Nanobody recognition of a poxvirus profilin

The target is profilin from Poxviridae: MAAEWHKIIEDVSKNNKFEDAAIVDYKTKKNVLAAIPNRTFAKIIPGEVIALITNRNILKPRIGQKFFIVYTNSLMDENTYTMELLTGYAPVSPIVIARTHTALIFLMGKPTTSRREVYRTCRDYATNVRATGN

The starting nanobody, numbered sequentially rather than by an antibody scheme, is: QVQLQESGGGLVQAGGSLRLSCAASGFPLSNYPNGWYRQAPGKEREFVAWISIGGRIIYADSVKGRFTISRDNAKNTVYLQMNSLKPEDTAVYYCARIRITRDDFDVYWGQGTQVTVSS

Predicted complex (target, then binder):
């Protein structure tokens, strides 16, 4: 479990197309399980996680004490399990949150990274984790 | 060719109002999310207001209750009504088109319009 989370973060950290990433529990303590250090998503707190999973109409979530804009929200849909966002500040960057059975995977691209690449990367990690029962 | 042209900025006393306009040409505004951002001297450009294709609206906390974003599809124009203006609202205000497609994500910025609020 912990090794799998850290492997995902290590992989995305080495890819120059991504700016930030974290994996956060949403079932129990709602704490950061793994993250790129010293970035926004490493600062996620439980109240921010609760808002994401309970407010189906959330439009301007606070994540790591910064604001984001939701433009697609299927996070709690078991077939899709993703939310797509933009940074609420410049430079405008794409974010995807993907939900596994136990965790949320946060992935931010650089401003020049295509939304499709951020979406596919984040969703594929979540799909692979779900296949293990997590 | 795609253009966004902001207008309606100027000098106003605190407590006053201004209405910004962003006229689009070369594309229909209704097909895209649109937003207003602002940049004060020496600061990063920050979010002000956003309107989705379907008309859902989001405001920055600092302007909620004072500013209103709207869109007139017939005039291909997005507006920002700014009421109860404060010196802290002084900035260059930018209109933005946000294009989200299967493979693409980009933000097209207008040229900006200066708003100056004197005390």
């Amino acid at each position: 479990m912990a090794a799998e989370w850290h492997k995902i973060i290590e992989d995305v950290s080495k890819n120059n197309k991504f700016e930030d990433a974290a994996i956060v529990d949403y079932k129990t303590k709602k704490n950061v399980l793994a993250a790129i250090p010293n970035r926004t998503f490493a600062k996620i707190i439980p109240g921010e996680v609760i808002a994401l999973i309970t407010n189906r109409n959330i439009l301007k979530p606070r994540i790591g004490q910064k604001f984001f804009i939701v433009y697609t929200n299927s996070l709690m849909d078991e077939n899709t399990y993703t939310m797509e966002l933009l940074t609420g500040y410049a430079p405008v960057s794409p974010i995807v949150i993907a939900r596994t059975h136990t965790a949320l995977i946060f992935l931010m691209g650089k401003p020049t990274t295509s939304r499709r690449e951020v979406y596919r990367t984040c969703r594929d990690y979540a799909t692979n984790v779900r296949a293990t029962g997590n | 060719q795609v253009q966004l042209q902001e207008s309606g900025g100027g000098l106003v006393q605190a407590g006053g109002s201004l209405r910004l306009s962003c006229a689009a040409s070369g594309f229909p505004l209704s097909n895209y999310p649109n937003g207003w951002y602002r940049q004060a001297p020496g600061k990063e450009r920050e979010f002000v207001a956003w309107i989705s294709i379907g008309g859902r609206i989001i405001y920055a906390d600092s302007v909620k209750g004072r500013f209103t974003i709207s869109r007139d599809n017939a005039k291909n124009t997005v507006y920002l009504q700014m009421n109860s203006l404060k010196p802290e609202d002084t900035a260059v205000y930018y209109c933005a088109r946000i294009r989200i497609t299967r493979d693409d994500f980009d933000v097209y910025w207008g040229q900006g319009t200066q708003v100056t609020v004197s005390s």

Every structure and outcome here is a computed prediction, with no laboratory measurement behind it.

1. I98→V + D104→N shortens a hydrophobic side chain and removes a negative charge in the binder's CDR3 loop. The starting design has no reliable placement on profilin, so its contacts are unknown. When the pair is introduced, predicted binding declines. The mutant cannot be placed either, and the starting design remains the running best.

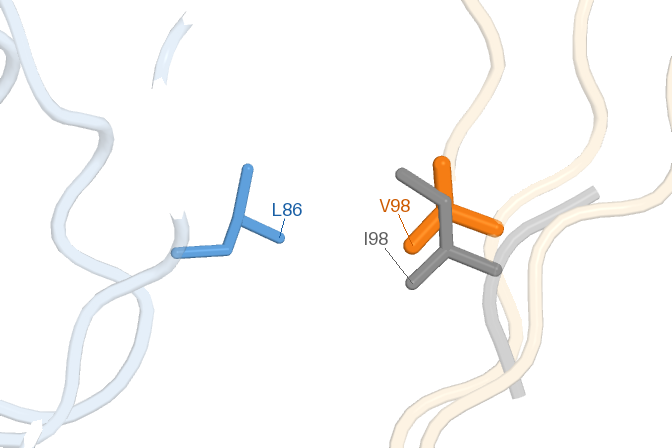
Binder I98→V near target L86, with the old side chain gray, the new one orange and target residues blue. Here and below, any dashes link polar atoms that lie close in one sampled model; some don't hold up in repeat predictions, and the text doesn't count them.

2. R56→L + I58→F + I98→D makes CDR2 more hydrophobic and puts an acid in CDR3, replacing residues with no known partners. The binder is now expected to bind less readily. No dependable complex emerges to explain why, and the mutations are dropped.

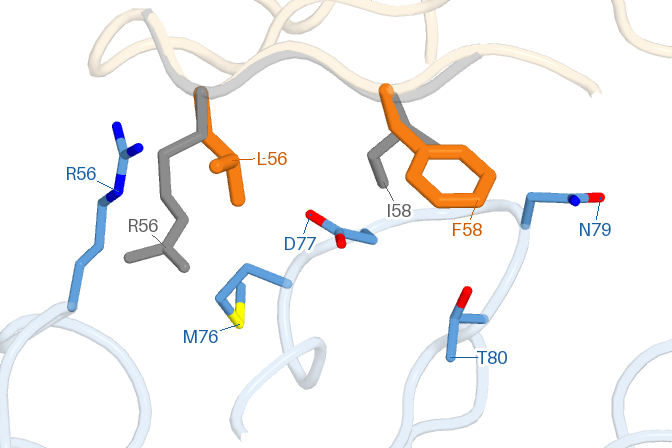
Binder I58→F and R56→L near target R56, M76, D77, N79 and T80, with the old binder overlaid on the new pose.

3. I100→D + R102→W + F105→E replaces two hydrophobic CDR3 residues with acids and an arginine with a large aromatic. Per the model, this probably impairs recognition. The loop is much more negative, but its position on the target remains uncertain.

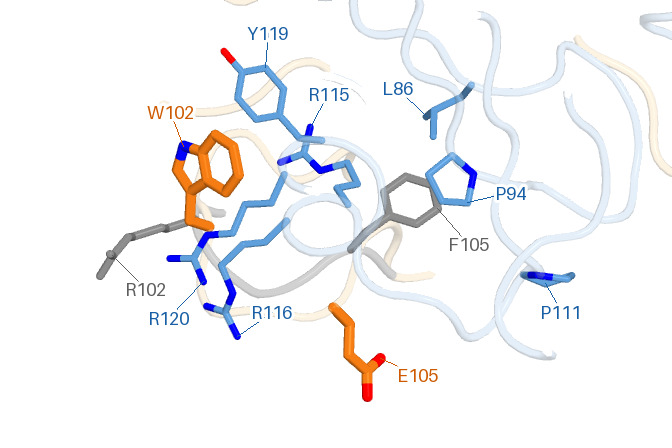
Binder F105→E and R102→W with target residues including L86, P94, R115 and R116.

4. P28→T + F105→Y + D106→E removes a CDR1 proline and, in CDR3, adds a ring hydroxyl and lengthens an acid. Carrying these mutations, the binder is predicted to attach less firmly. Neither version offers trustworthy contacts to compare.

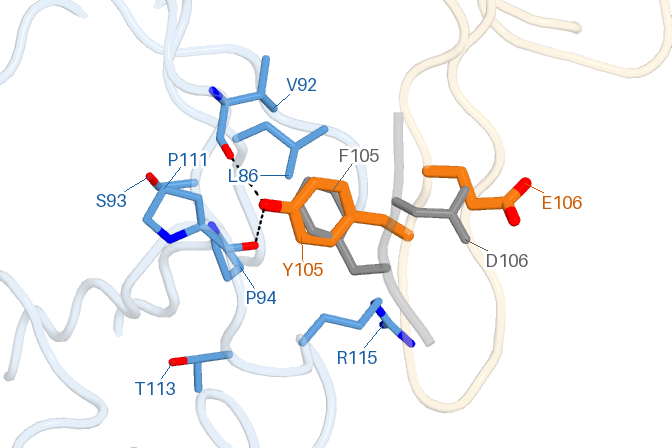
Binder F105→Y and D106→E with target residues including L86, V92, P94 and R115.

5. W50→S + T101→I strips a large ring from CDR2 and exchanges a CDR3 hydroxyl for hydrocarbon. When they enter the running best, modelled binding weakens. With the binder's orientation unresolved before and after, the cause stays open.

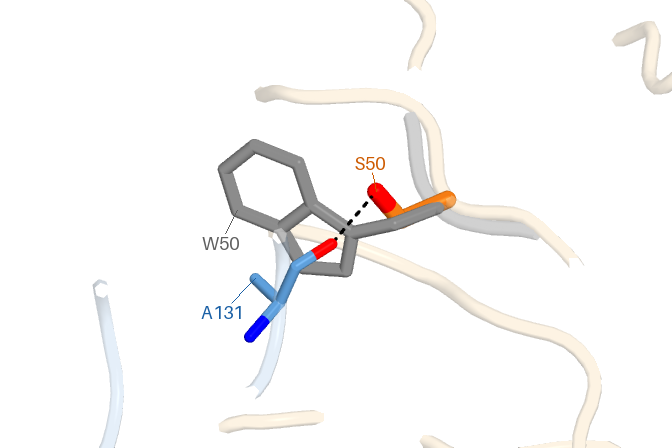
Binder W50→S near target A131, with the old binder overlaid on the new pose.

6. I58→W + I100→W + T101→W installs three bulky indoles across CDR2 and CDR3. The binder now binds less readily in the prediction. Tryptophan can bury a broad surface, but these three yield no convincing fit.

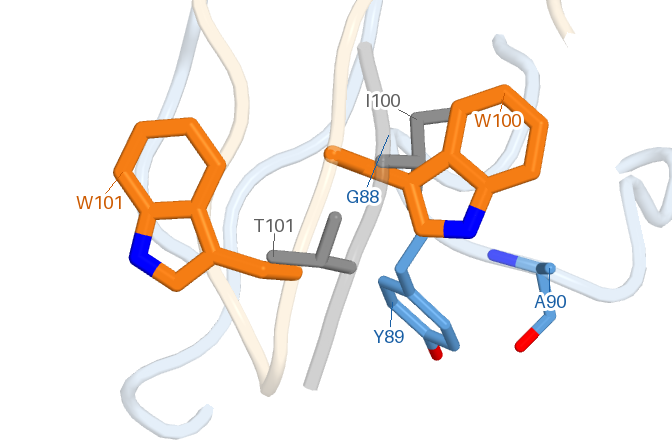
Binder I100→W and T101→W near target G88, Y89 and A90, with the old binder overlaid on the new pose.

7. R56→Y + T101→D removes a positive charge from CDR2 and adds a negative one to CDR3. The model suggests that recognition suffers. There are again no reliable contacts to interpret, and the starting design still stands.

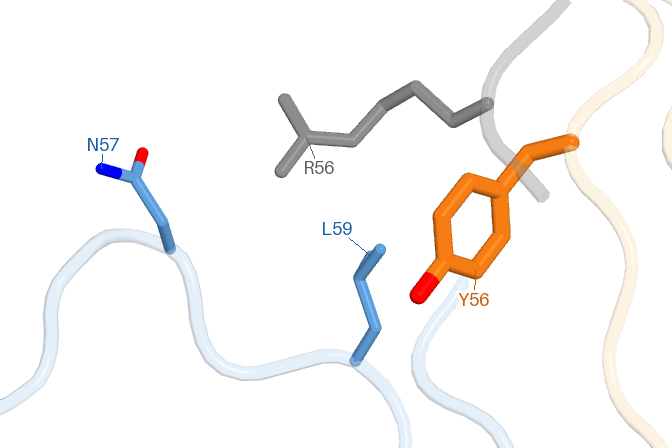
Binder R56→Y near target N57 and L59.

8. P28→T + L29→V + F105→V alters two CDR1 residues and trades a CDR3 ring for a small branched side chain, all at positions without known contacts. With these mutations, the binder is expected to attach more firmly, and it becomes the running best. A credible complex appears, in which binder V105 rests against target L86 and R115, while binder T28 and V29 make no lasting contact. Valine may fit this patch better than a ring does, although an indirect contribution from CDR1 cannot be excluded.

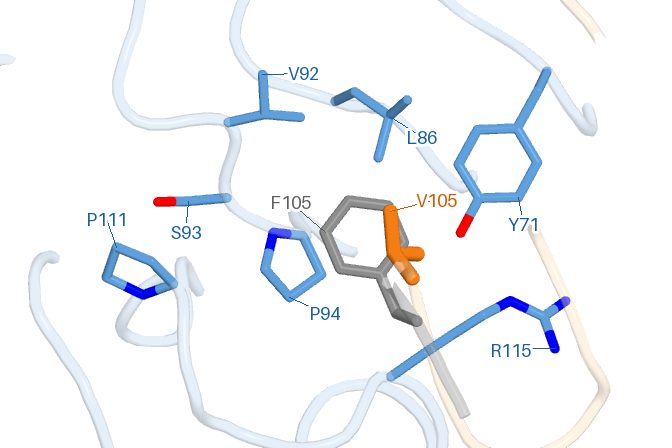
Binder F105→V with target residues including Y71, L86, V92 and R115.

9. T28→A + D104→N + V105→Y changes a threonine with no steady partner, an aspartate that grazes target S114 and R115, and the valine lying against target L86 and R115. When these are introduced, predicted binding falls sharply. The binder loses its defined placement, plausibly because tyrosine is too large for the valine's site, though that mutation is not tested alone.

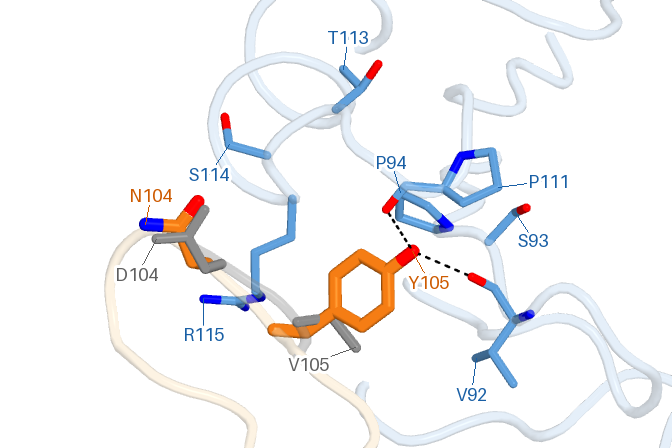
Binder V105→Y and D104→N with target residues including V92, P94, S114 and R115.

10. T101→S + D104→N trims a residue that makes a backbone hydrogen bond to target R115 and neutralizes the aspartate skimming target S114 and R115. The binder is predicted to bind much as before. Both contacts persist, suggesting that neither needs the lost methyl group or charge. Mutant 8 remains the running best.

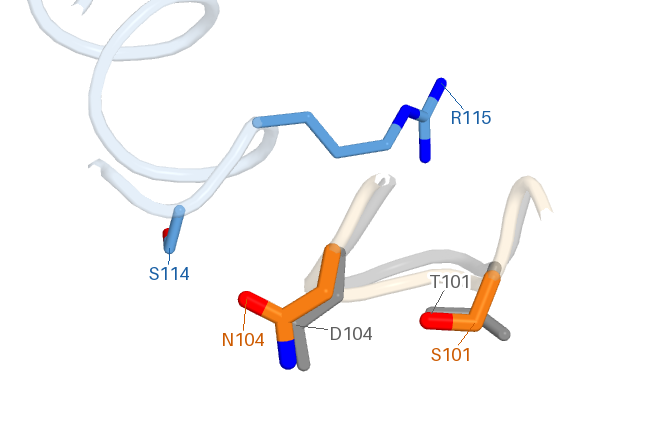
Binder T101→S and D104→N near target S114 and R115.

11. T101→S + V107→T again trims the threonine bonded to target R115, and puts a hydroxyl on the CDR3 residue touching target V92. Per the model, recognition is probably impaired, and the complex becomes uncertain. Since mutant 10 tolerates the serine, V107→T is the likelier cause in this background, though the serine there is accompanied by D104→N.

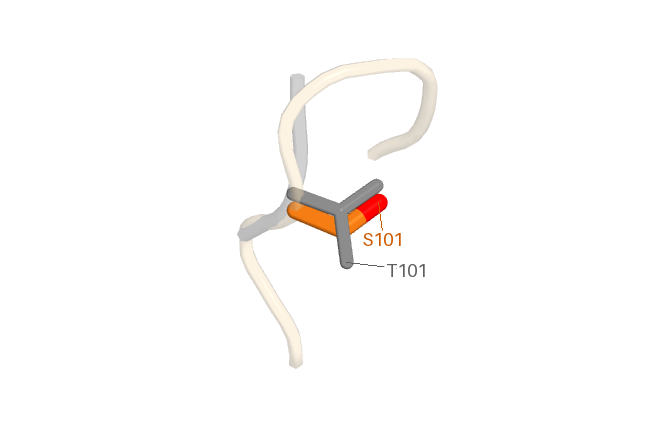
Binder T101→S, with no target residue close enough to be drawn.

12. I100→V + T101→N + R102→N alters three consecutive CDR3 residues. The isoleucine presses against target Y71 and R115, the other two make backbone hydrogen bonds to R115, and the arginine lies near the like charge of target R116. So altered, the binder is expected to hold less firmly. No clear pose survives, and poorer packing or a changed loop shape may outweigh any relief of charge repulsion.

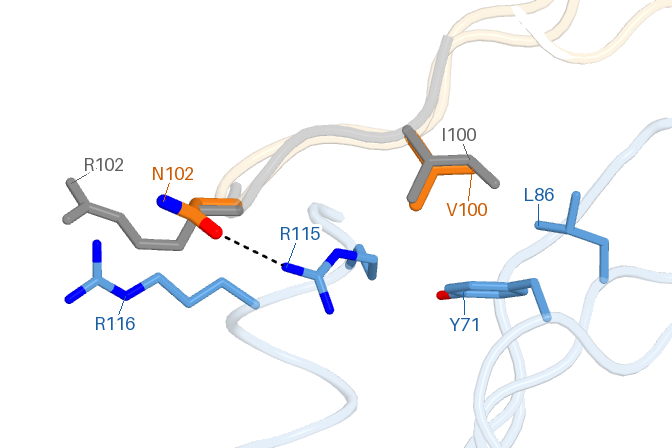
Binder I100→V and R102→N near target Y71, L86, R115 and R116.

13. I98→V + D104→N + V105→Y changes an isoleucine that brushes target L86, the aspartate beside target S114 and R115, and the valine seated on target L86 and R115. When the three enter the running best, computed binding drops steeply, leaving no reliable pose. Mutant 9 shares the last two mutations, and mutant 10 tolerates D104→N, which strengthens the case against a large ring at binder position 105.

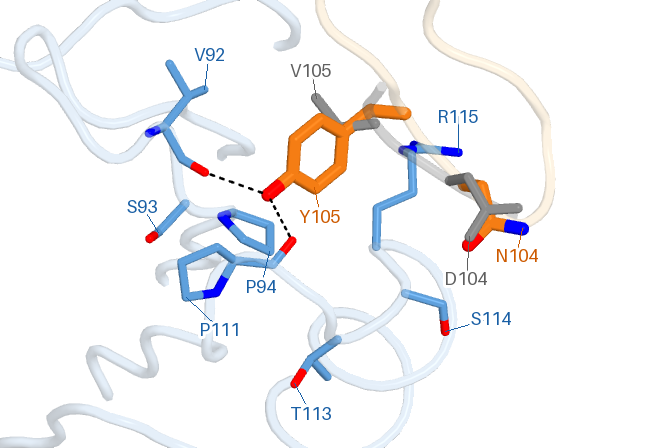
Binder V105→Y and D104→N with target residues including V92, P111, S114 and R115.

14. I98→V + T101→E shortens the residue in light contact with target L86 and replaces the threonine bonded to target R115 with a long acid. The binder is now predicted to bind far less readily, and its placement is lost. Glutamate might seem a natural partner for arginine, but the existing bond involves the backbone, and a longer, charged side chain may disturb that arrangement. The two mutations are not separated here.

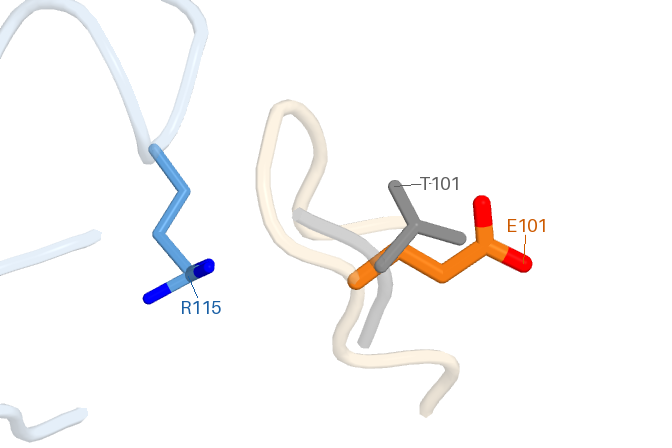
Binder T101→E near target R115.

15. P33→N + T101→S + D104→N replaces a CDR1 proline that has no stable target contact, along with the threonine bonded to target R115 and the aspartate grazing target S114 and R115. Per the model, recognition is probably greatly enhanced, and all three mutations are carried forward. Binder S101 and N104 keep the old contacts, and N33 gains no steady partner. Only P33→N distinguishes this mutant from mutant 10, so it accounts for the gain in this setting. The contacts do not explain it, but removing proline's backbone constraint may let the loops settle more favorably.

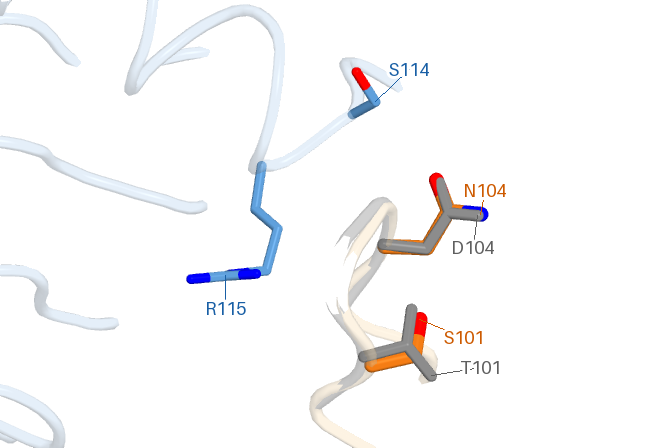
Binder T101→S and D104→N beside target S114 and R115.

16. R102→Q + D103→N neutralizes two CDR3 charges. The arginine makes a backbone hydrogen bond to target R115 and sits near the positive R116, while the aspartate pairs its backbone with those of both target arginines and forms a salt bridge with R116. Carrying the two amides, the binder is predicted to attach far less firmly. The backbone bonds all remain, but the salt bridge disappears along with the repulsion, pointing to the charge of binder D103 as the probable loss.

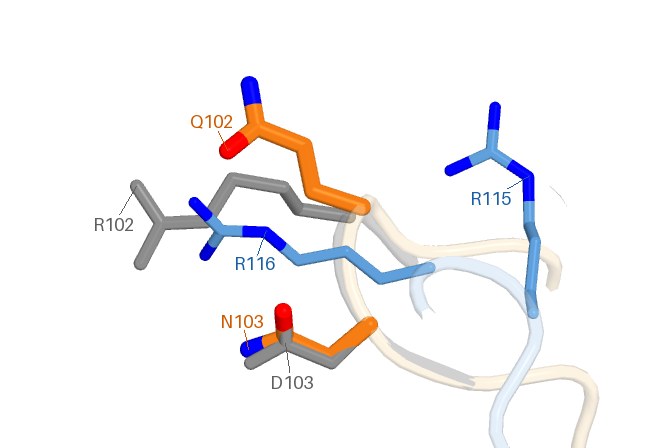
Binder D103→N and R102→Q near target R115 and R116.

17. I98→V + V107→T modifies the isoleucine at the edge of target L86 and the valine against target V92. When the pair is introduced, predicted binding improves, giving a new running best. Binder V98 still brushes L86 and T107 still meets V92, so the contacts offer no clear reason. Threonine keeps valine's branched shape, which may preserve packing. Both mutations appear in earlier, poorer mutants, so their value may depend on each other or on the changes inherited from mutant 15.

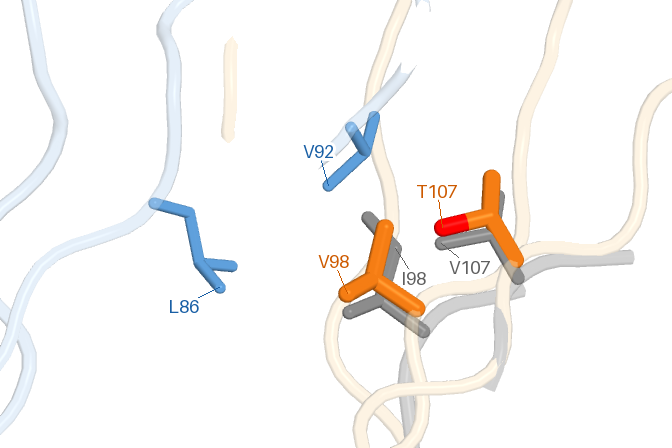
Binder V107→T and I98→V near target L86 and V92.

18. R56→W + R102→Y + D103→W puts aromatics in place of the CDR2 arginine resting on target L59 and two CDR3 residues with backbone bonds to target R115, including the aspartate paired with target R116. The binder is now expected to bind far less readily. Binder W56 keeps the L59 contact. Binder Y102 and W103 retain their backbone bonds and lie against R116, and W103 adds a backbone hydrogen bond to target S114. Yet the salt bridge is gone, and binder I100 no longer packs against R115. Together with mutant 16, this suggests that added aromatic contact cannot replace the charge pair.

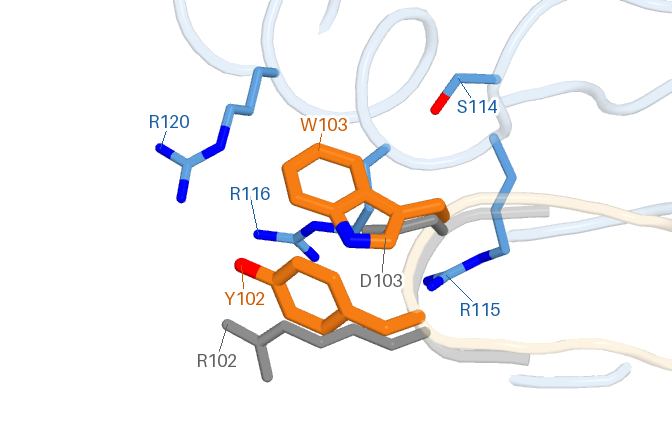
Binder D103→W and R102→Y near target S114, R115, R116 and R120.

The best design overall is mutant 17, which carries P28→T + L29→V + P33→N + I98→V + T101→S + D104→N + F105→V + V107→T. Its predicted binding is far better than that of the start, and its interface is modelled with moderate confidence.

Its sequence is: QVQLQESGGGLVQAGGSLRLSCAASGFTVSNYNNGWYRQAPGKEREFVAWISIGGRIIYADSVKGRFTISRDNAKNTVYLQMNSLKPEDTAVYYCARVRISRDNVDTYWGQGTQVTVSS

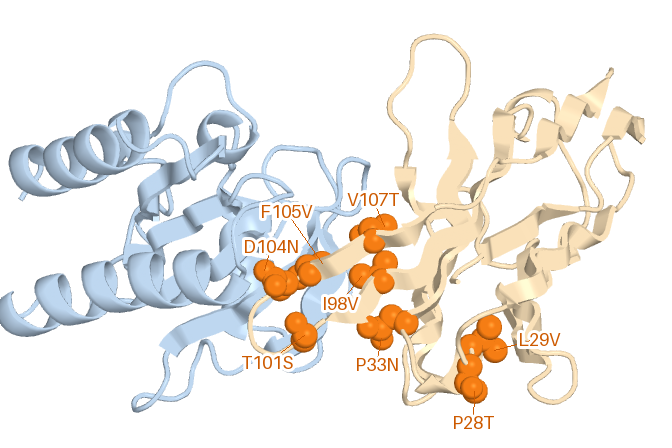
The whole final complex, with the target pale blue, the binder pale orange and side chains that differ from the start as orange spheres.

On this profilin, the predictions favor a CDR3 that makes backbone hydrogen bonds to target R115 through binder positions 101 to 103, with an aspartate at 103 facing target R116. They also favor compact, branched side chains nearby: binder I100 against target Y71, L86 and R115, binder V105 against target L86 and R115, and binder T107 against target V92. A small hydroxyl residue suits binder position 101, and asparagine is preferred to proline at 33 despite making no steady contact.

Unchanged CDR2 and framework residues supply the rest of the modelled interface. In CDR2, W50 meets target I69, while R56 and I58 cover target L59. Framework E44 and D61 form salt bridges with target K66 and K60, respectively. Framework F47 lies on target K60, I69 and G88, framework R45 pairs its backbone with target A90, and framework W109 rests on target A90 and V92.

The predictions argue most clearly against losing the acid at binder position 103 or placing a large ring at 105, and more tentatively against bulky or acidic residues at 101. Each of these cautions is inferred from mutants carrying several mutations at once.